Side-chain requirements of a minibinder for a Sphingomonas UPF0235 protein

The target is GON01_06030, a UPF0235 family protein from Sphingomonas. Its site spans strands and adjoining loops, where arginines lie beside small and nonpolar residues. The binder is a helical protein of 72 residues.

Target sequence: MPAEPWSENADGLTLTVRVTPKASRTAIAGIVPLPDGRTALSIRLAAPPVEGAANAELAACLSKTLGIPKSAITLASGQTARVKTLRISGAFEALADQLRTTLER

Starting binder sequence: SENLAEEFLDAIDDFVDELEEYGAPREAQAFWNKFMRQFMQAKTREEQERVLKELKREYKRKKEIFKKLYNQ

In silico complex, binder last:
């Protein structure tokens, strides 16, 4: 029932994520509330808290989860922040359905 | 409310990560789902504080159980 942290854009899907680096393994945890009233997809990352490493692991995680190439995933904002906005190229409904299927576990 | 949400998110991520290190990833995910659902459904700050308190209590209990099992 929580608001989905993704929305349609011209080329596919905009996704808000909250990342946690230095995790023991990479995993998508679920939807979390943000202090500003938005929601985000919470993702734990098995990567050091160095900007390049965490962003690369994030892209790899989403590429695998959505079955898309890493080149379809663009960091729109939050390069050094825990809360990041991604643009994901592709068919919006297919991408959204895959995210929903992943979260139903 | 802003500080409470961030405290809850940090705590549950830390607790779940430690449970996964003990080799219980399914239990860690169930724990995350349960408490996150309760936190998001809470309507008042008092309810949110109660969920956070219960999270910490349950984590401490689970950690002691896994400590005994892991300590061969």

All structures and outcomes here are computed, with each sequence change judged from a predicted interface rather than by measurement. Each candidate carries mutations in the binder and is compared with the template, the best design so far. Binder helix 1 initially offers acidic side chains to target R18, R44 and R82, while helix 2 covers target A29, G30, V32 and P33.

The first candidate combines E6Q, V16Q, Q29I and F39I. Binder E6 forms a salt bridge with target R18, V16 grazes target R44, Q29 hydrogen-bonds to the target's A29 backbone, and F39 rests on target P33. So mutated, the binder is predicted to bind far less strongly. No reliable pose emerges, and the loss cannot be assigned to one mutation.

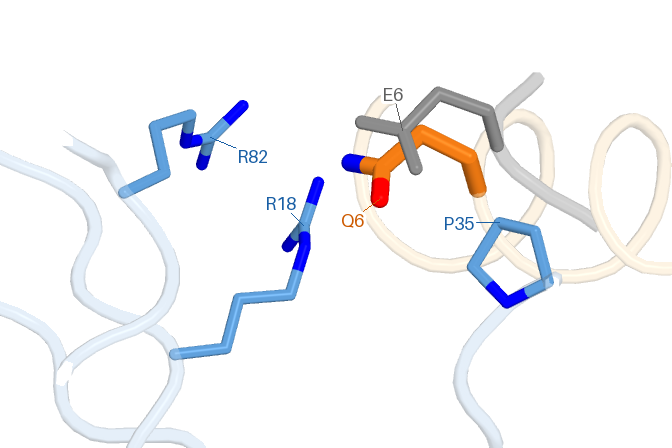
E6Q, laid onto the earlier design's pose near target R18, P35 and R82, with the old side chain gray, the new one orange and target residues blue. Only one of the repeated predictions is pictured each time, with dashes for its possible hydrogen bonds; the description keeps to bonds found in a majority of the models.

E6N and E20I replace glutamates that pair with target R18 and R44, respectively. Together they weaken predicted affinity. The binder's placement is uncertain, but removing acids opposite arginines plausibly costs electrostatic attraction.

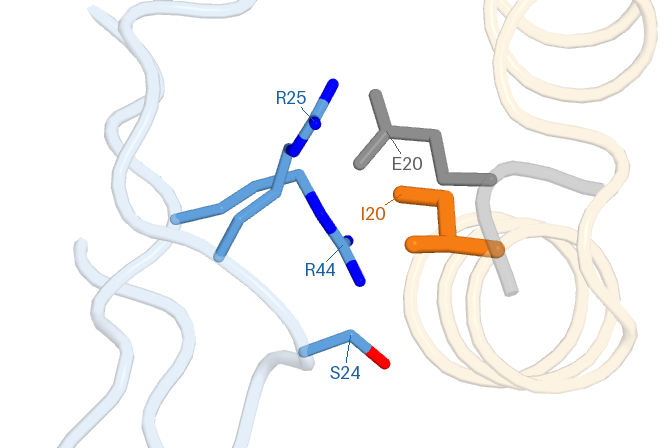
E20I near target S24, R25 and R44.

D13S and V16T alter an aspartate bonded to target R18 and T20 and the valine near target R44. Predicted binding falls far below the template's, with no dependable pose. Serine lacks aspartate's charge, a likely cost, although the more polar threonine may contribute.

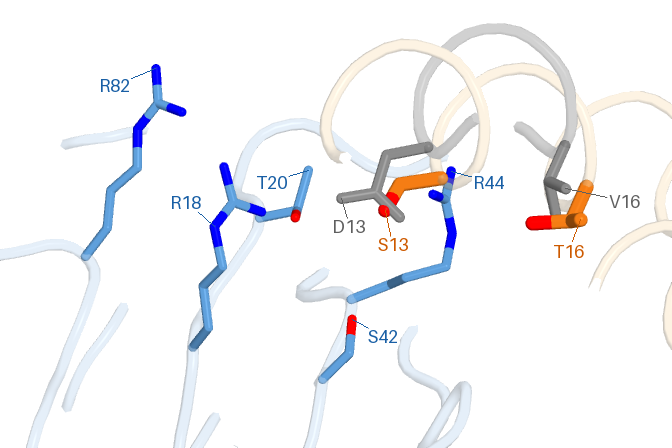
D13S and V16T near target R18, T20 and R44.

W32F and M36V shrink two residues of helix 2. The tryptophan lies on target A29, G30 and V32, and the methionine on target V32. The modelled interface is plausibly much more stable, and this candidate becomes the template. Both replacements keep those contacts, while binder A5 now meets target P35 and V16 settles against target R44. Smaller nonpolar side chains may let the helices seat more closely, though neither mutation is tested alone.

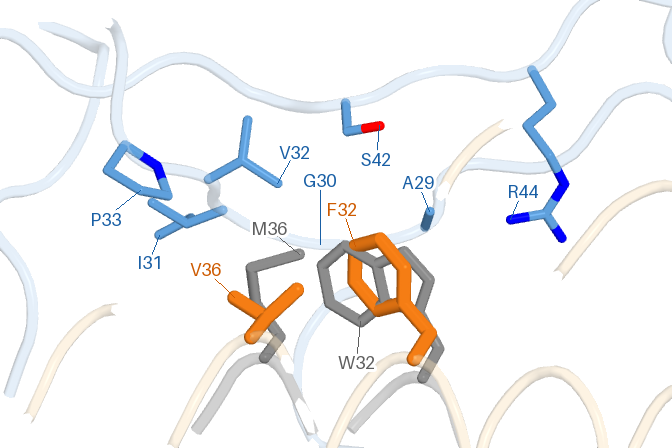
W32F and M36V near target A29, G30 and V32.

E20D shortens a glutamate now paired with target R25 and R44, and F32I replaces the ring over target A29, G30 and V32. Introducing them sharply decreases predicted affinity and leaves the pose unresolved. Aspartate preserves the charge, so suspicion falls more on isoleucine, whose branched shape may cover this patch poorly.

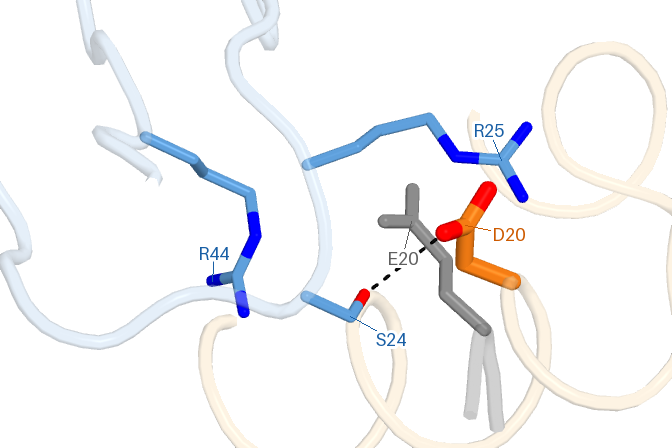
E20D near target S24, R25 and R44.

L9K changes a leucine lying against target R18 and V32, while F32Y adds a hydroxyl to the ring over target G30. Binding is expected to drop steeply relative to the template. There is no trustworthy pose, but lysine would bring positive charge beside an arginine, and the hydroxyl might be buried without a partner.

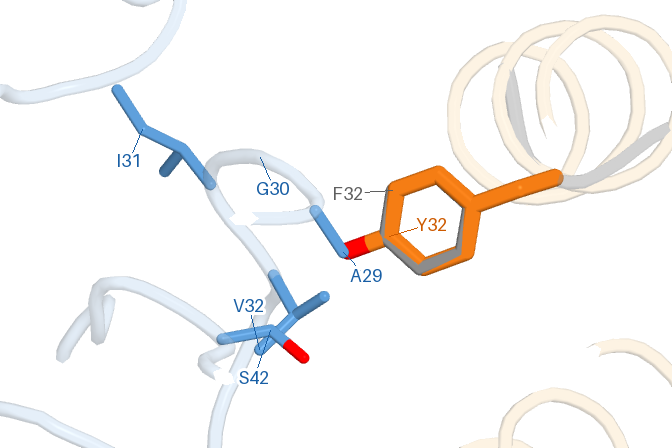
F32Y, laid onto the earlier design's pose near target A29, G30 and V32.

L9F enlarges the same leucine, and D10Y replaces an aspartate bridging target R18 and R82. With both, the binder is predicted to hold the target far more weakly. No pose is well supported; crowding and lost charge pairing are both possible causes.

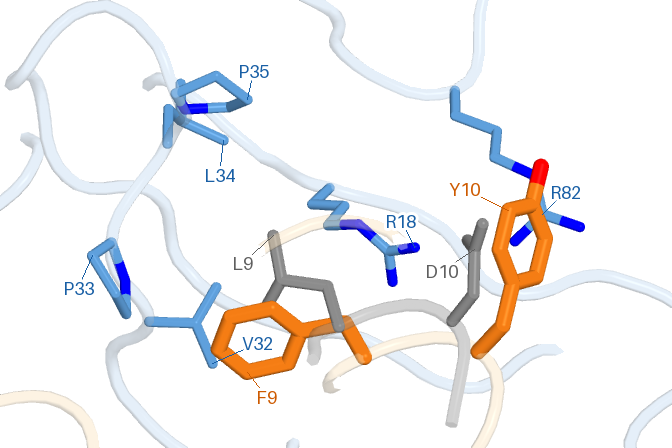
L9F and D10Y near target R18, V32 and R82.

L9F next appears with E2Q, which neutralizes a glutamate that only brushes target P35. This pair greatly weakens predicted affinity, again without a settled pose. Because binder E2 contributes so little contact, the bulky ring at position 9 is the likelier cause.

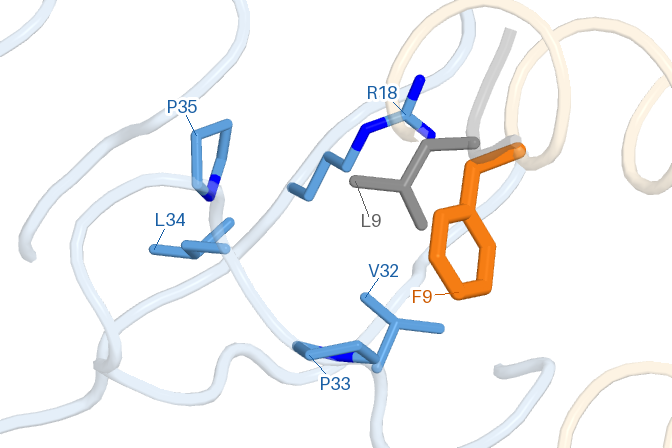
L9F near target R18, V32 and P33.

L9I reshapes the leucine against target R18 and V32, and E20N removes the charge facing target R25 and R44. Computed binding is far down on the template, and the pose is uncertain. Position 9 may be sensitive even to branching, but the missing acid could equally explain the result.

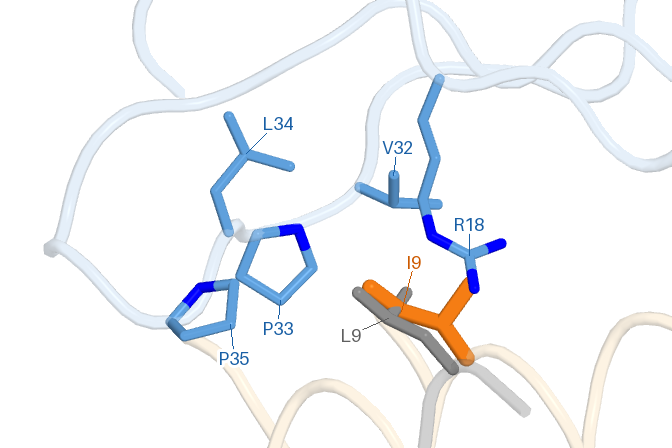
L9I near target R18, V32 and P33.

F32P replaces the ring on the target's nonpolar patch, and N33D changes an asparagine at the fringe of target A29. The predicted interface is plausibly much less stable, with no convincing placement. Proline probably both forfeits the ring's packing and distorts helix 2.

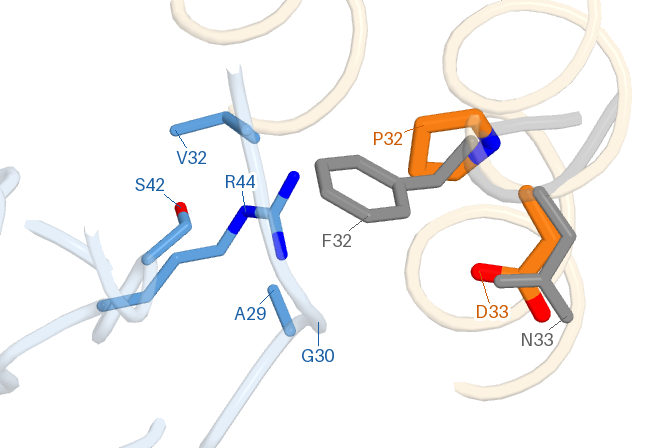
F32P and N33D near target A29, G30 and V32.

Q29M replaces the glutamine bonded to the target's A29 backbone, and F32Y again modifies the neighbouring ring. Introducing the pair greatly lowers predicted affinity, and no reliable pose results. Methionine cannot replicate the amide's hydrogen bond. Tyrosine is also suspect, probably more for polarity than size, since the larger tryptophan was accommodated.

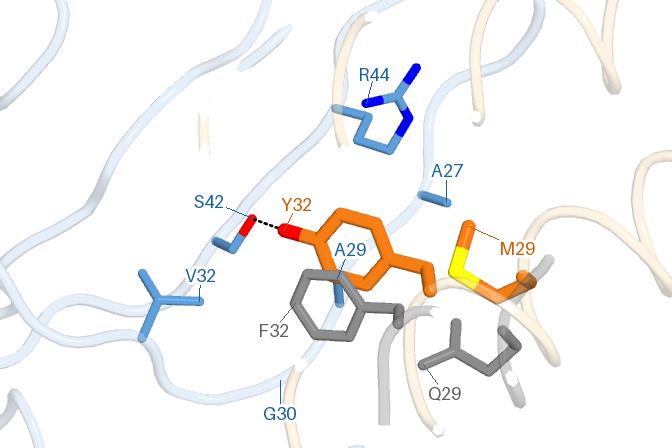
F32Y and Q29M near target A29, G30 and V32.

A5T enlarges an alanine touching target P35, and K68A trims a helix 3 lysine with no lasting target contact. Binding is expected to increase, and both mutations enter the template. Binder T5 reaches target P33 and L34 as well as P35, while A68 stays off the interface. Fuller packing on this proline-rich edge is the likely benefit, although an indirect effect of K68A remains possible.

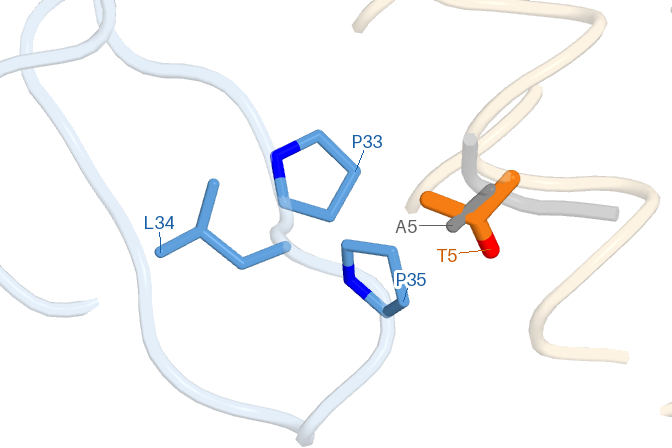
A5T near target P33, L34 and P35.

D10E, D13S, E20I and F32M come together. Binder D10 and D13 pair with target R18 and R82, D13 also bonds to target T20, E20 pairs with target R25 and R44, and F32 covers the nonpolar patch. This binder is predicted to bind much less strongly. E10 keeps its salt bridges, but S13 only hydrogen-bonds to target R44, I20 merely rests on target R25, and M32 retains just target A29. Binder E21 gains a hydrogen bond to target S24 as D17 leaves target A23. Lost charge pairing and thinner packing probably both matter.

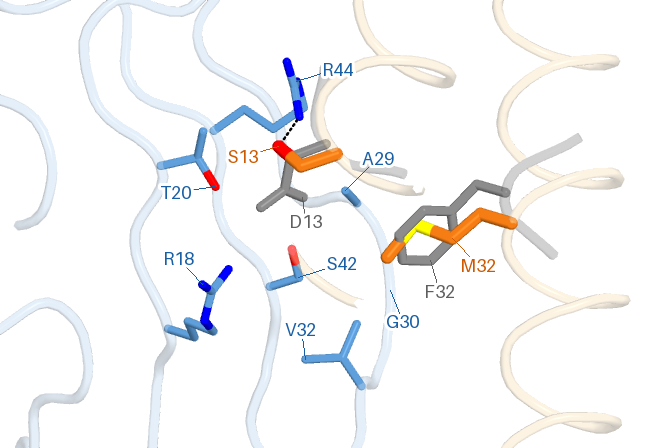
D13S and F32M near target R18, T20, A29 and R44.

D17E lengthens an aspartate that touches target A23 and hydrogen-bonds to target S24, including its backbone. F31K changes a residue without persistent target contact. The pair improves predicted affinity and is carried forward. Binder E17 keeps the hydrogen bonds and adds a salt bridge to target R44, which also gains binder D13 as a partner while losing E20. K31 makes no lasting contact, so glutamate's extra reach is the more evident explanation.

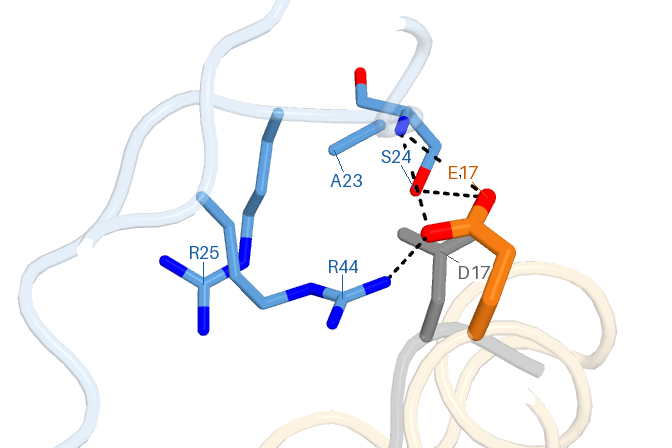
D17E near target A23, S24 and R44.

E2Y replaces a glutamate now resting on target P35, and F32S removes a ring spanning target A29, G30, V32 and S42. Predicted binding drops far below the template's. Binder Y2 still lies on the proline, but S32 loses steady contact altogether, which points to the uncovered patch as the main cost.

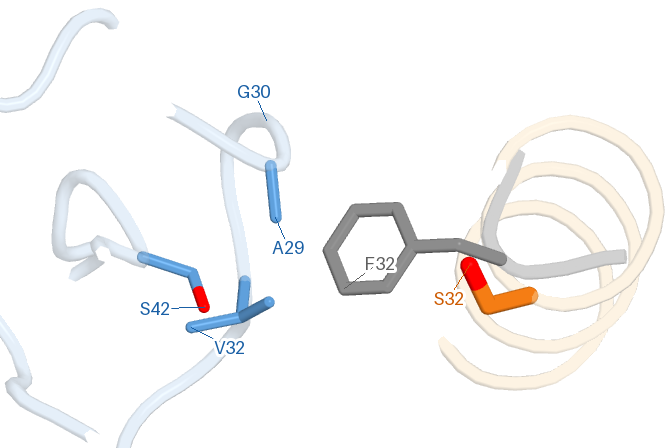
F32S near target A29, G30, V32 and S42.

V16K replaces the valine against target R44, and E17D shortens the glutamate linking target A23, S24 and R44. The modelled interface is plausibly far less stable. Binder K16 puts positive charge beside R44, and D17 keeps only its salt bridge. Binder E20 loses target R25, though L9 gains target P33. Since aspartate bonded to target S24 in earlier templates, repulsion from the lysine may be what displaces it.

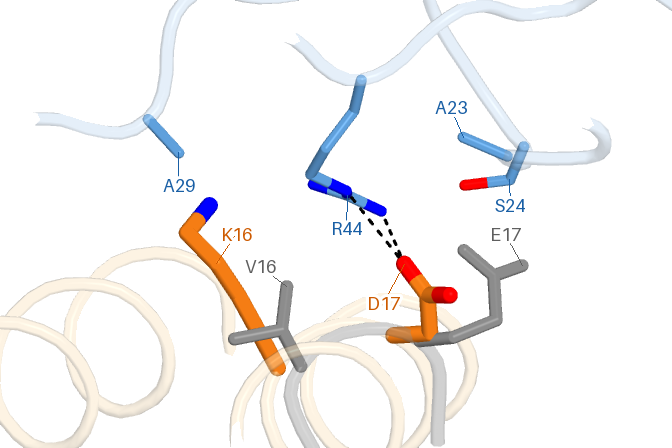
E17D and V16K near target A23, S24 and R44.

L9F, at the leucine on target R18 and V32, is now paired with E17R, which reverses the charge facing target S24 and R44. Introducing them sharply reduces predicted affinity, leaving no credible pose. Arginine would likely repel target R44, but L9F has accompanied large losses before, so the causes cannot be separated.

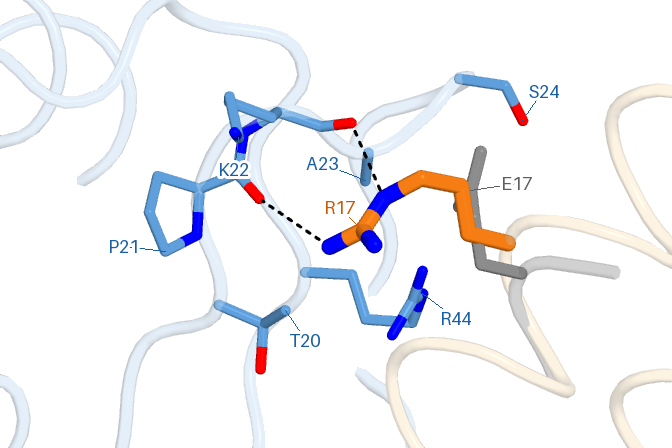
E17R near target A23, S24 and R44.

E2A, E20D, E21K and P25V are applied together. Binder E2 rests on target P35, E20 pairs with target R25, E21 has no stable contact, and P25 skims target R25. Binding is expected to rise, and all four are retained. Binder A2 keeps its contact, D20 pairs with both target R25 and R44, V25 packs against target R25, and K21 just reaches target S24. Binder E6 also gains target P35, D13 the target's R44 backbone, and E17 closer packing on target S24. Better engagement of the arginines may explain the gain, though no mutation is isolated. The tolerance of E20D here supports F32I as the earlier liability.

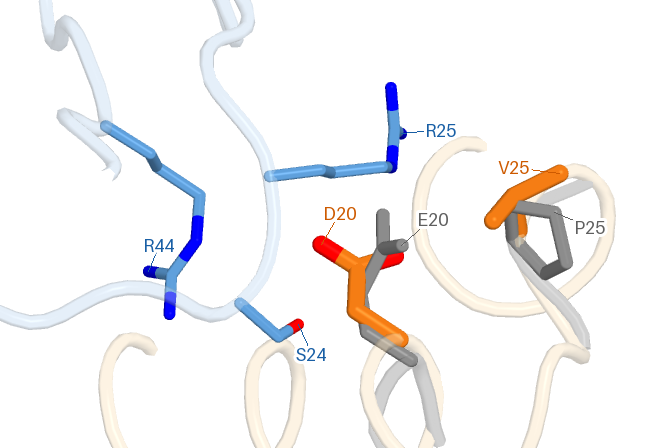
E20D and P25V near target S24, R25 and R44.

This candidate is the best overall, with a confidently modelled interface and much stronger predicted binding than the starting design. It carries E2A, A5T, D17E, E20D, E21K, P25V, F31K, W32F, M36V and K68A.

Final binder sequence: SANLTEEFLDAIDDFVEELDKYGAVREAQAKFNKFVRQFMQAKTREEQERVLKELKREYKRKKEIFKALYNQ

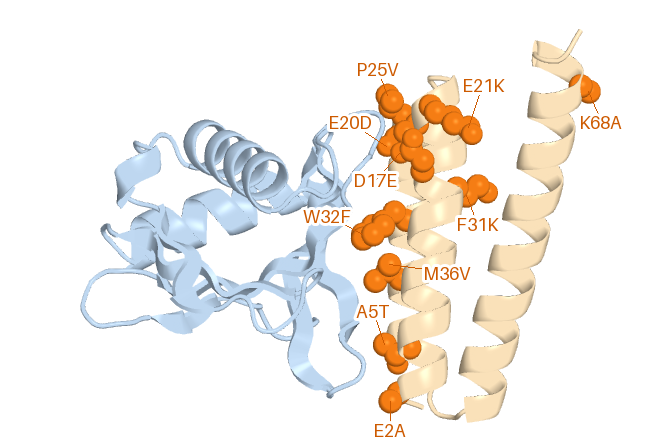
The final complex, with the target pale blue, the binder pale orange and side chains that differ from the start as orange spheres.

The predictions favor an acidic face on binder helix 1, with D10 and D13 meeting target R18, D13 also reaching target T20, R44 and R82, E17 joining target S24 and R44, and D20 pairing with target R25 and R44. Beside it they favor close nonpolar packing, with binder F32 over target A29, G30 and V32, L9 and V36 on target V32, V16 on target R44 and V25 on target R25. Binder T5, F39 and M40 cover the region around target P33, and Q29 supplies an amide to the target's A29 backbone. Although every mutation is tested in combination, the predictions argue against positive charge at binder positions 9, 16 and 17, removing the acids at 10, 13 and 20, enlarging L9, and replacing F32 with a nonaromatic side chain or tyrosine.